The starting design was a 64-residue minibinder against a surface-adhesin E family protein from Achromobacter.

Target sequence, possibly a single domain: MKGRKTIGAILLLAGSSAFATDWVELGSTERMTISIGVDQATRSGDTVVAFFRTDYSPAMTSSDSPPYDRSQIEIRVNCADLSMRAVETTYFMNERAIGSKPLTKSDEHFVLRSVGYRIERLAC

Starting binder: MKRIYPEEKLIKIGRKAFEEFLKEMKENEKNGKLFPPDYENDPKYLEYIASKVYVSIIDYLIEQ

Folding the sequences together gives this model.
Amino acid sequence: MKGRKTIGAILLLAGSSAFATDWVELGSTERMTISIGVDQATRSGDTVVAFFRTDYSPAMTSSDSPPYDRSQIEIRVNCADLSMRAVETTYFMNERAIGSKPLTKSDEHFVLRSVGYRIERLAC
Amino acid sequence: MKRIYPEEKLIKIGRKAFEEFLKEMKENEKNGKLFPPDYENDPKYLEYIASKVYVSIIDYLIEQ
């Protein structure tokens, strides 16, 4: 009687926060499609928080991790010092979450400036 | 006090920011200023490109 696993598989995908992630597509390239969580972009004092989703085609592969075809990321901006950090990234494969990794290093402080792209920031 | 960005404005700004990012990327390729990673199909490179899009969108949000 092992045929009861369908409920288990559905339970793994059951989202308890139906209003926390309303994704709207912003655009795409050949390899990725980027969406934003429209009900989750907020500002509180000097802090801006936004949630993004990227869908990859084909799926991303690495020797250090399982394959994934989607990442969802919370980004926090501190407007007082113009710092930006990825608070947490959750990876998916075939719409199933396969892990999450809090990004605790402040590498994002320099990631975007070290790439040579012009990013104009108005005073927060 | 916490505020939520109006959904219609967020979508409009986000799509505009993405279009401007694609325009900038295309211009950089024409000028030979593409920043290739050490590993062209490296997941970190693609995530890095996605993060540049996130920043472009966030820069517009900060202005609001």

All structures and binding effects described here came from computation, and none was measured experimentally.

The binder laid two helices across the target's strands. Its N-terminal loop ran alongside the target, where binder R3 and Y5 made backbone hydrogen bonds with target R43 and A41, respectively. Helix 1 rested L10, I11 and F18 on a surface including target V24, L26, I34 and I36. Helix 2 set Y54, I58 and I62 along a hydrophobic stretch formed by target F52, I73, I75 and V77.

## Step 1: I58M

I58M was classed as affinity-enhancing in the prediction. The isoleucine, in helix 2, had packed against target F52, I75 and V77. Methionine kept those partners and also reached target A50 and M84, while binder I62 picked up target L122. A longer, unbranched side chain probably fitted this hydrophobic patch more fully. The change was carried forward.

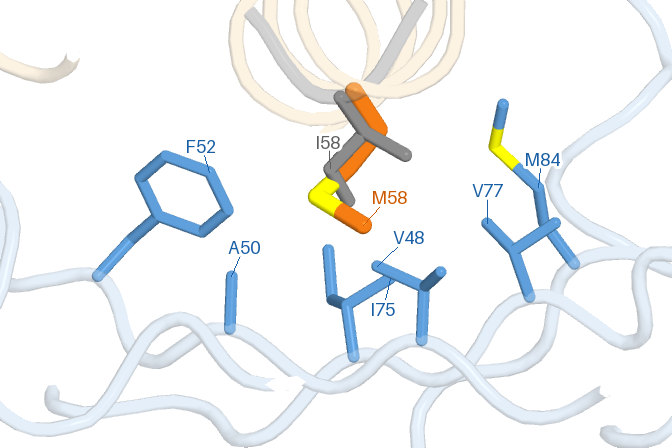
I58M among target A50, F52, I75, V77 and M84, with the old side chain gray, the new one orange and the target's residues blue. These views use one predicted model apiece and draw its polar contacts as dashes; some don't hold up in repeat predictions, and the text doesn't count them.

## Step 2: Y48E and D59K

What Y48E and D59K did to predicted binding was strengthen it. Both sat in helix 2. Binder position 48 had no persistent partner before or after, and D59 gave up a salt bridge with target R118 for a lysine that held no lasting contact. The contacts did not explain the gain, but both changes were kept.

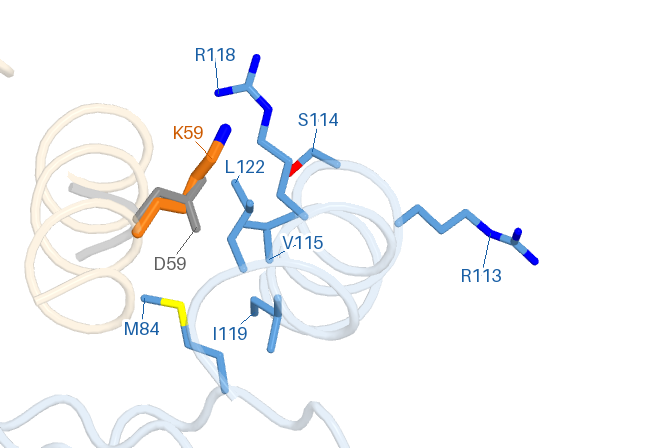
D59K with target V115, R118, I119 and L122.

## Step 3: Y5K and I62A

There was reason to expect that Y5K with I62A made binding much weaker than in the best design so far. Binder Y5 had lain against target A41, T42, R43 and V48. Lysine only grazed target D39, and the backbone bonds from binder positions 3 and 5 disappeared. At the end of helix 2, alanine kept a backbone bond to target R43 but lost the packing on V77 and C124. Either loss could have been costly, and the pair was dropped.

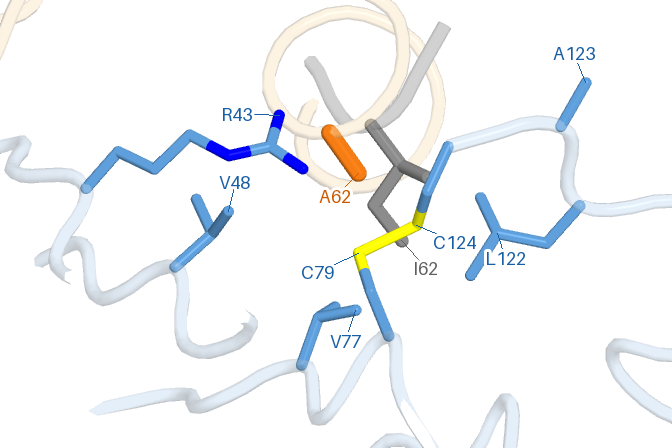
I62A with target R43, V77 and C124.

## Step 4: R3H and E63M

The computed verdict on R3H with E63M was reduced binding. Histidine preserved the loop's backbone bond to target R43, shedding both the arginine's packing and its like-charge pairing there. At the end of helix 2, binder position 63 moved from target A123 to I119. Binder M58 also lost target V48 and V77, which may have mattered more. Neither change was kept.

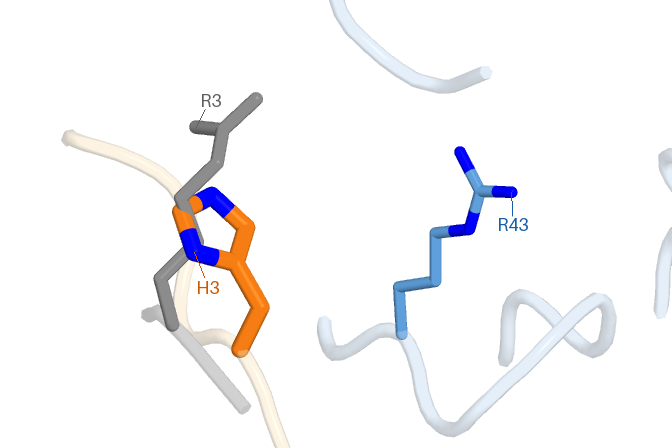
R3H beside target R43.

## Step 5: R3D and I11V

R3D with I11V came out as affinity-neutral in the model. Aspartate removed a positive charge near target R43 but formed no salt bridge, and the backbone bond persisted. In helix 1, valine packed on target V24 as isoleucine had. Binder position 3 seemed to contribute mainly through its backbone. The best design so far stood.

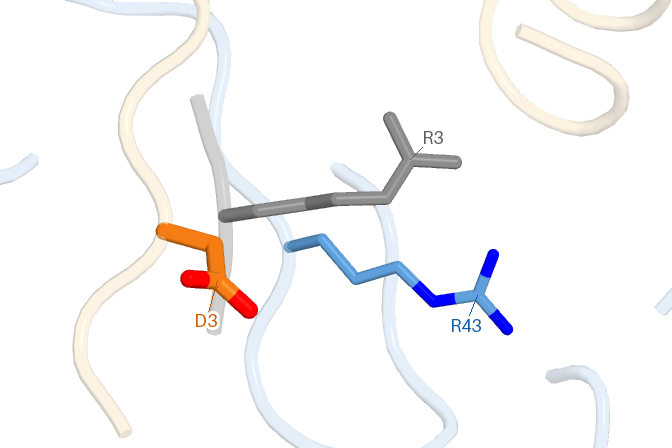
R3D beside target R43.

## Step 6: S51N

S51N left predicted binding about as it was. The serine in helix 2 had no regular partner, whereas asparagine reached V115 in a target loop. A polar amide against a hydrocarbon side chain probably offered little, and it was not adopted.

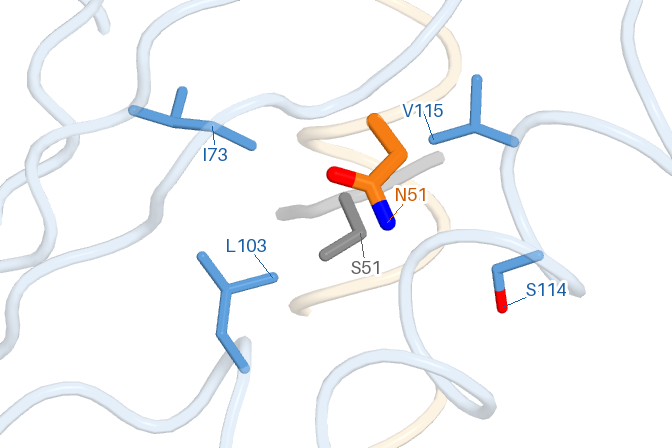
S51N with target I73, L103, S114 and V115.

## Step 7: E40D

E40D could be expected to make binding neither stronger nor weaker. Both acids, in the loop between the binder's helices, made a hydrogen bond involving backbone with target R31. Shortening the side chain preserved the charge and that bond, and the glutamate stayed.

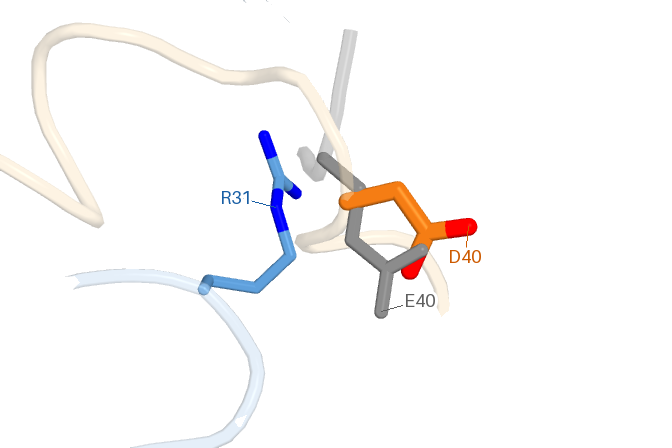
E40D beside target R31.

## Step 8: I11V and I49L

The predicted verdict on I11V with I49L was improved binding. Binder V11 again sat on target V24. In helix 2, leucine only brushed target M32, where isoleucine had packed. Binder L46 also left M32, and F21 of helix 1 took up contact with it. That rearrangement may have helped, particularly as I11V had appeared in the neutral pair of step 5, but neither change was tried alone. Both joined the best design so far.

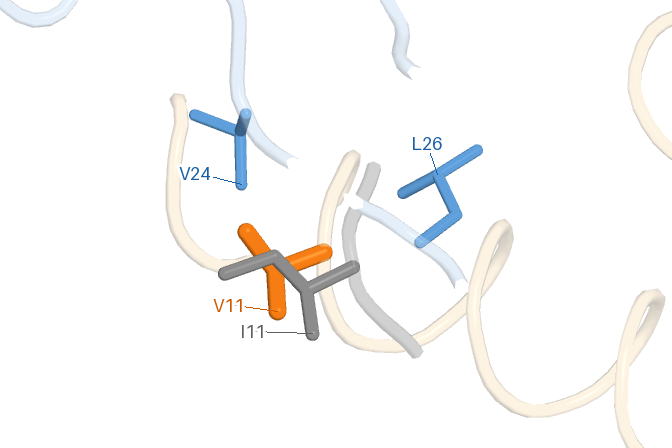
I11V with target V24 and L26.

## Step 9: E7P and Y54M

E7P with Y54M was classed as strongly affinity-reducing by the calculation. Proline kept the contact of binder position 7 with target V38, though it may have constrained the start of helix 1. In helix 2, methionine held target F52, I73 and I75 but lost the tyrosine's packing on I34 and its hydrogen bond to T54. Binder F21 also came off target M32. The blame could not be apportioned, and both changes were discarded.

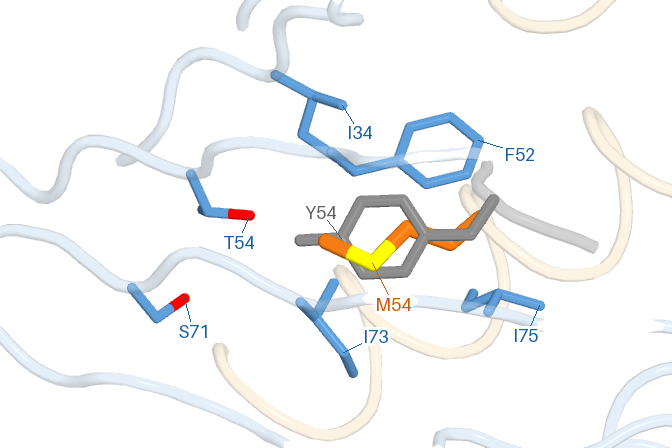
Y54M with target I34, F52, T54, I73 and I75.

## Step 10: K52Y and Y54M

The modelled effect of K52Y with Y54M was to weaken binding. Binder K52, in helix 2, had no stable partner, and tyrosine merely skimmed target S114. Binder M54 again lacked the contacts with target I34 and T54, having neither a broad ring nor a hydroxyl. The fall was smaller than in step 9, suggesting that Y54M alone did not account for that one. The pair was rejected.

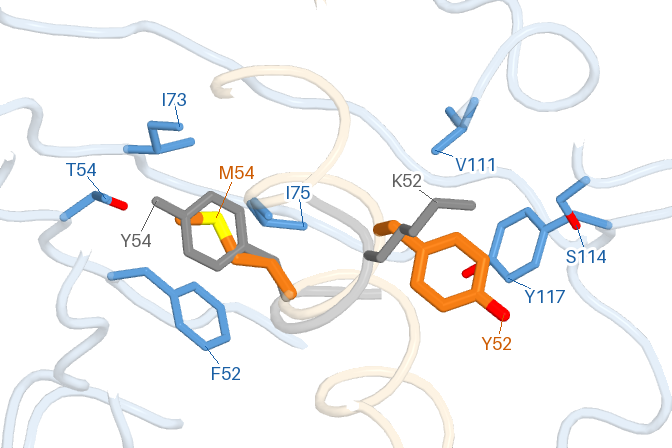
Y54M and K52Y with target F52, T54, I73, I75 and S114.

## Step 11: F21K and A50K

There were grounds to expect weaker binding from F21K with A50K. Lysine at binder position 21 lost the phenylalanine's packing on target M32. In helix 2, binder A50 had only lightly met the target, while lysine packed on target M32, I34 and T54 and hydrogen-bonded to Y56. Burying a charge among these residues may have offset the added contact, and binder Y5 also lost its backbone bond to target A41. Neither change was retained.

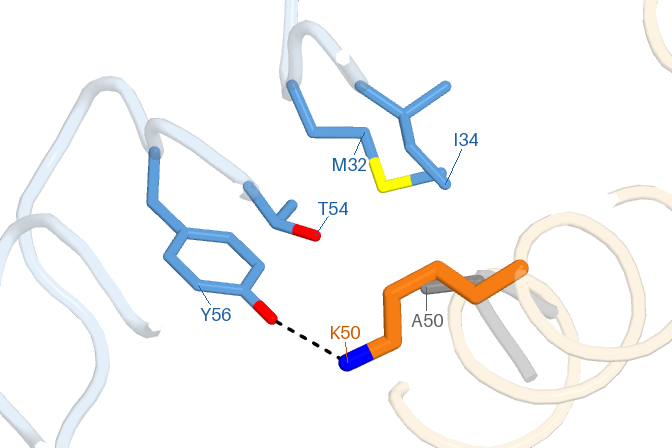
A50K with target M32, I34, T54 and Y56.

## Step 12: Y5G and L46F

The computed verdict on Y5G with L46F was greatly reduced binding. In helix 2, phenylalanine added target M32 and Y56 to the leucine's contacts with R31 and M60. Glycine, however, lost everything binder Y5 had held. The loop slipped in register, with binder K2 replacing R3 in the backbone bond to target R43. The tyrosine ring may have been what positioned this segment. Both changes were dropped.

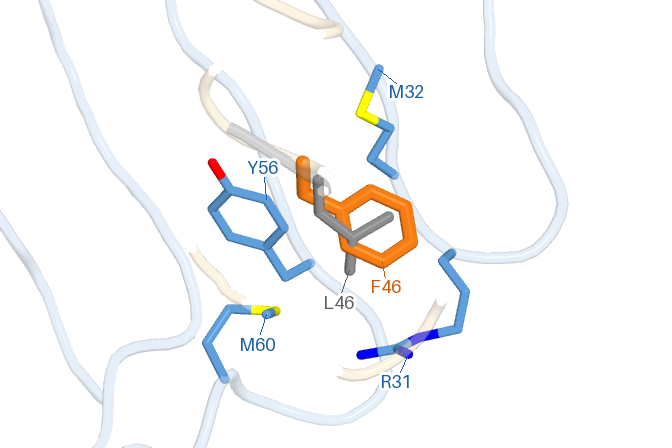
L46F with target R31, M32, Y56 and M60.

## Step 13: K52Y

K52Y on its own was predicted to be affinity-reducing. The tyrosine packed on target V115, where lysine had made no lasting contact, and binder F18 gained target L26. These contacts did not explain the decline, so the lysine stayed on the outcome alone. The result also meant that step 10 could not be pinned on Y54M.

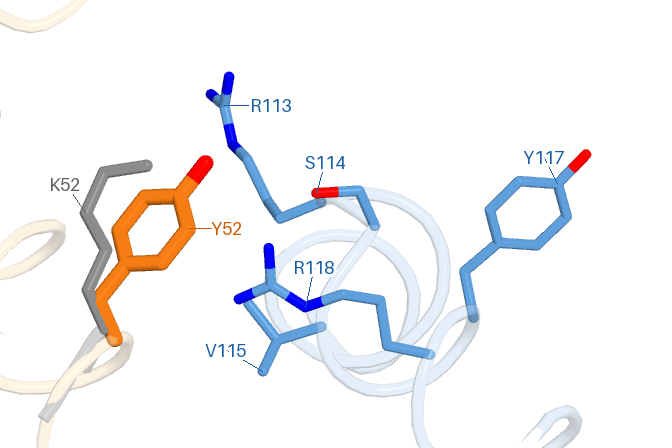
K52Y with target S114, V115, Y117 and R118.

## Step 14: E7R

What E7R did to modelled binding was leave it essentially unchanged. Arginine kept the packing on target V38 and added salt bridges with D22 and D39. Ion pairs at an interface's edge compete with water, which may be why they brought no clear gain. The change was not taken up.

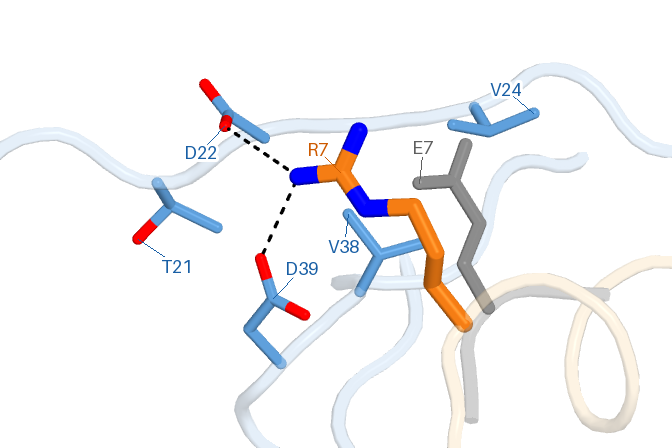
E7R with target D22, V38 and D39.

## Step 15: Y5R and D42V

Y5R with D42V was expected to make binding far weaker. Arginine found no lasting partner in place of the tyrosine's, binder K2 lost target T42 and S44, and binder R3 lost its backbone bond. In the loop between the helices, valine grazed target R31 and M60, a small shift from the aspartate's light touch on M60. The loosened N-terminus was the likelier cause, and the pair was discarded.

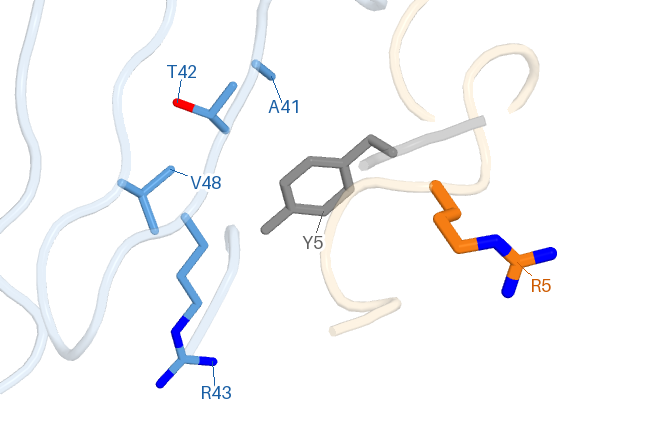
Y5R with target A41, T42, R43 and V48.

## Step 16: Y5E and Y54H

The predicted verdict on Y5E with Y54H was sharply reduced binding. The model could not place this binder reliably, so no new contacts could be read. The pair removed both the tyrosine lying along target A41 to R43 and the one seated on target F52, plausibly loosening separate anchors at once. It was not kept.

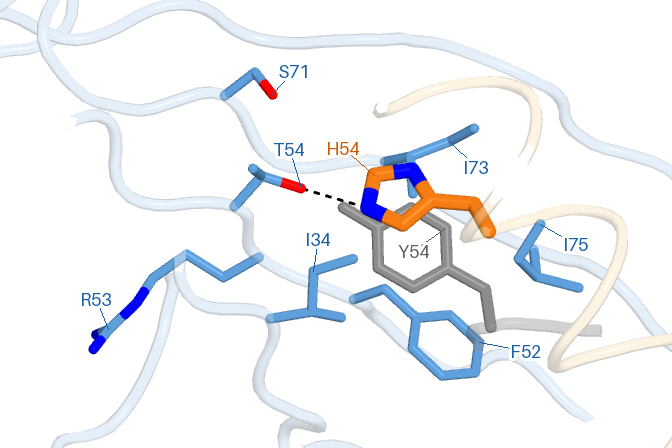
Y54H with target I34, F52, T54, I73 and I75.

## What the predictions favored

The best design overall came from step 8 and carried I11V, Y48E, I49L, I58M and D59K. Its predicted binding was far better than the start's, and its interface was modelled with confidence.

Final binder: MKRIYPEEKLVKIGRKAFEEFLKEMKENEKNGKLFPPDYENDPKYLEELASKVYVSIMKYLIEQ

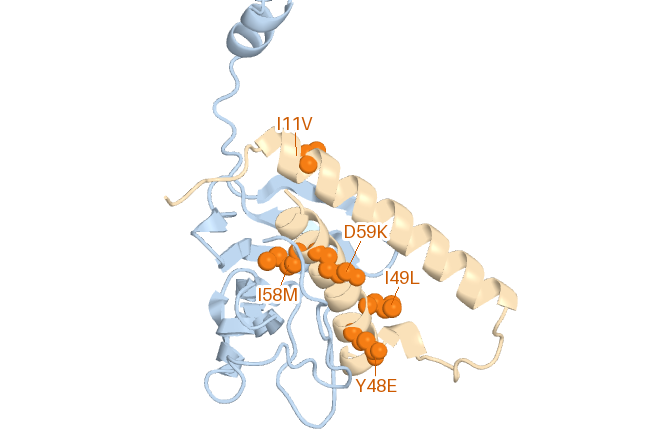
The whole final complex, with the target pale blue, the binder pale orange and the side chains that differ from the start as orange spheres.

The predictions favored a binder that filled the target's hydrophobic face and paired with the backbone at target A41 and R43. The clearest single gain was a long, flexible methionine at binder position 58, reaching across target A50, F52, I75, V77 and M84. Tyrosine appeared to suit binder position 5, where it lay along the target, and position 54, where it combined packing with a hydrogen bond to target T54. Every variant replacing either fared worse, by a wide margin for position 5, although each carried a second change.

The favored design also kept hydrophobic side chains at binder positions 10, 11 and 18 against the strands, at 21 against target M32, and at 62 against target V77 and C124. Extra peripheral contacts from binder positions 7 and 51 brought no predicted benefit. The predictions argued against tyrosine at binder position 52, and against changes that pulled the N-terminal loop off the target or out of register.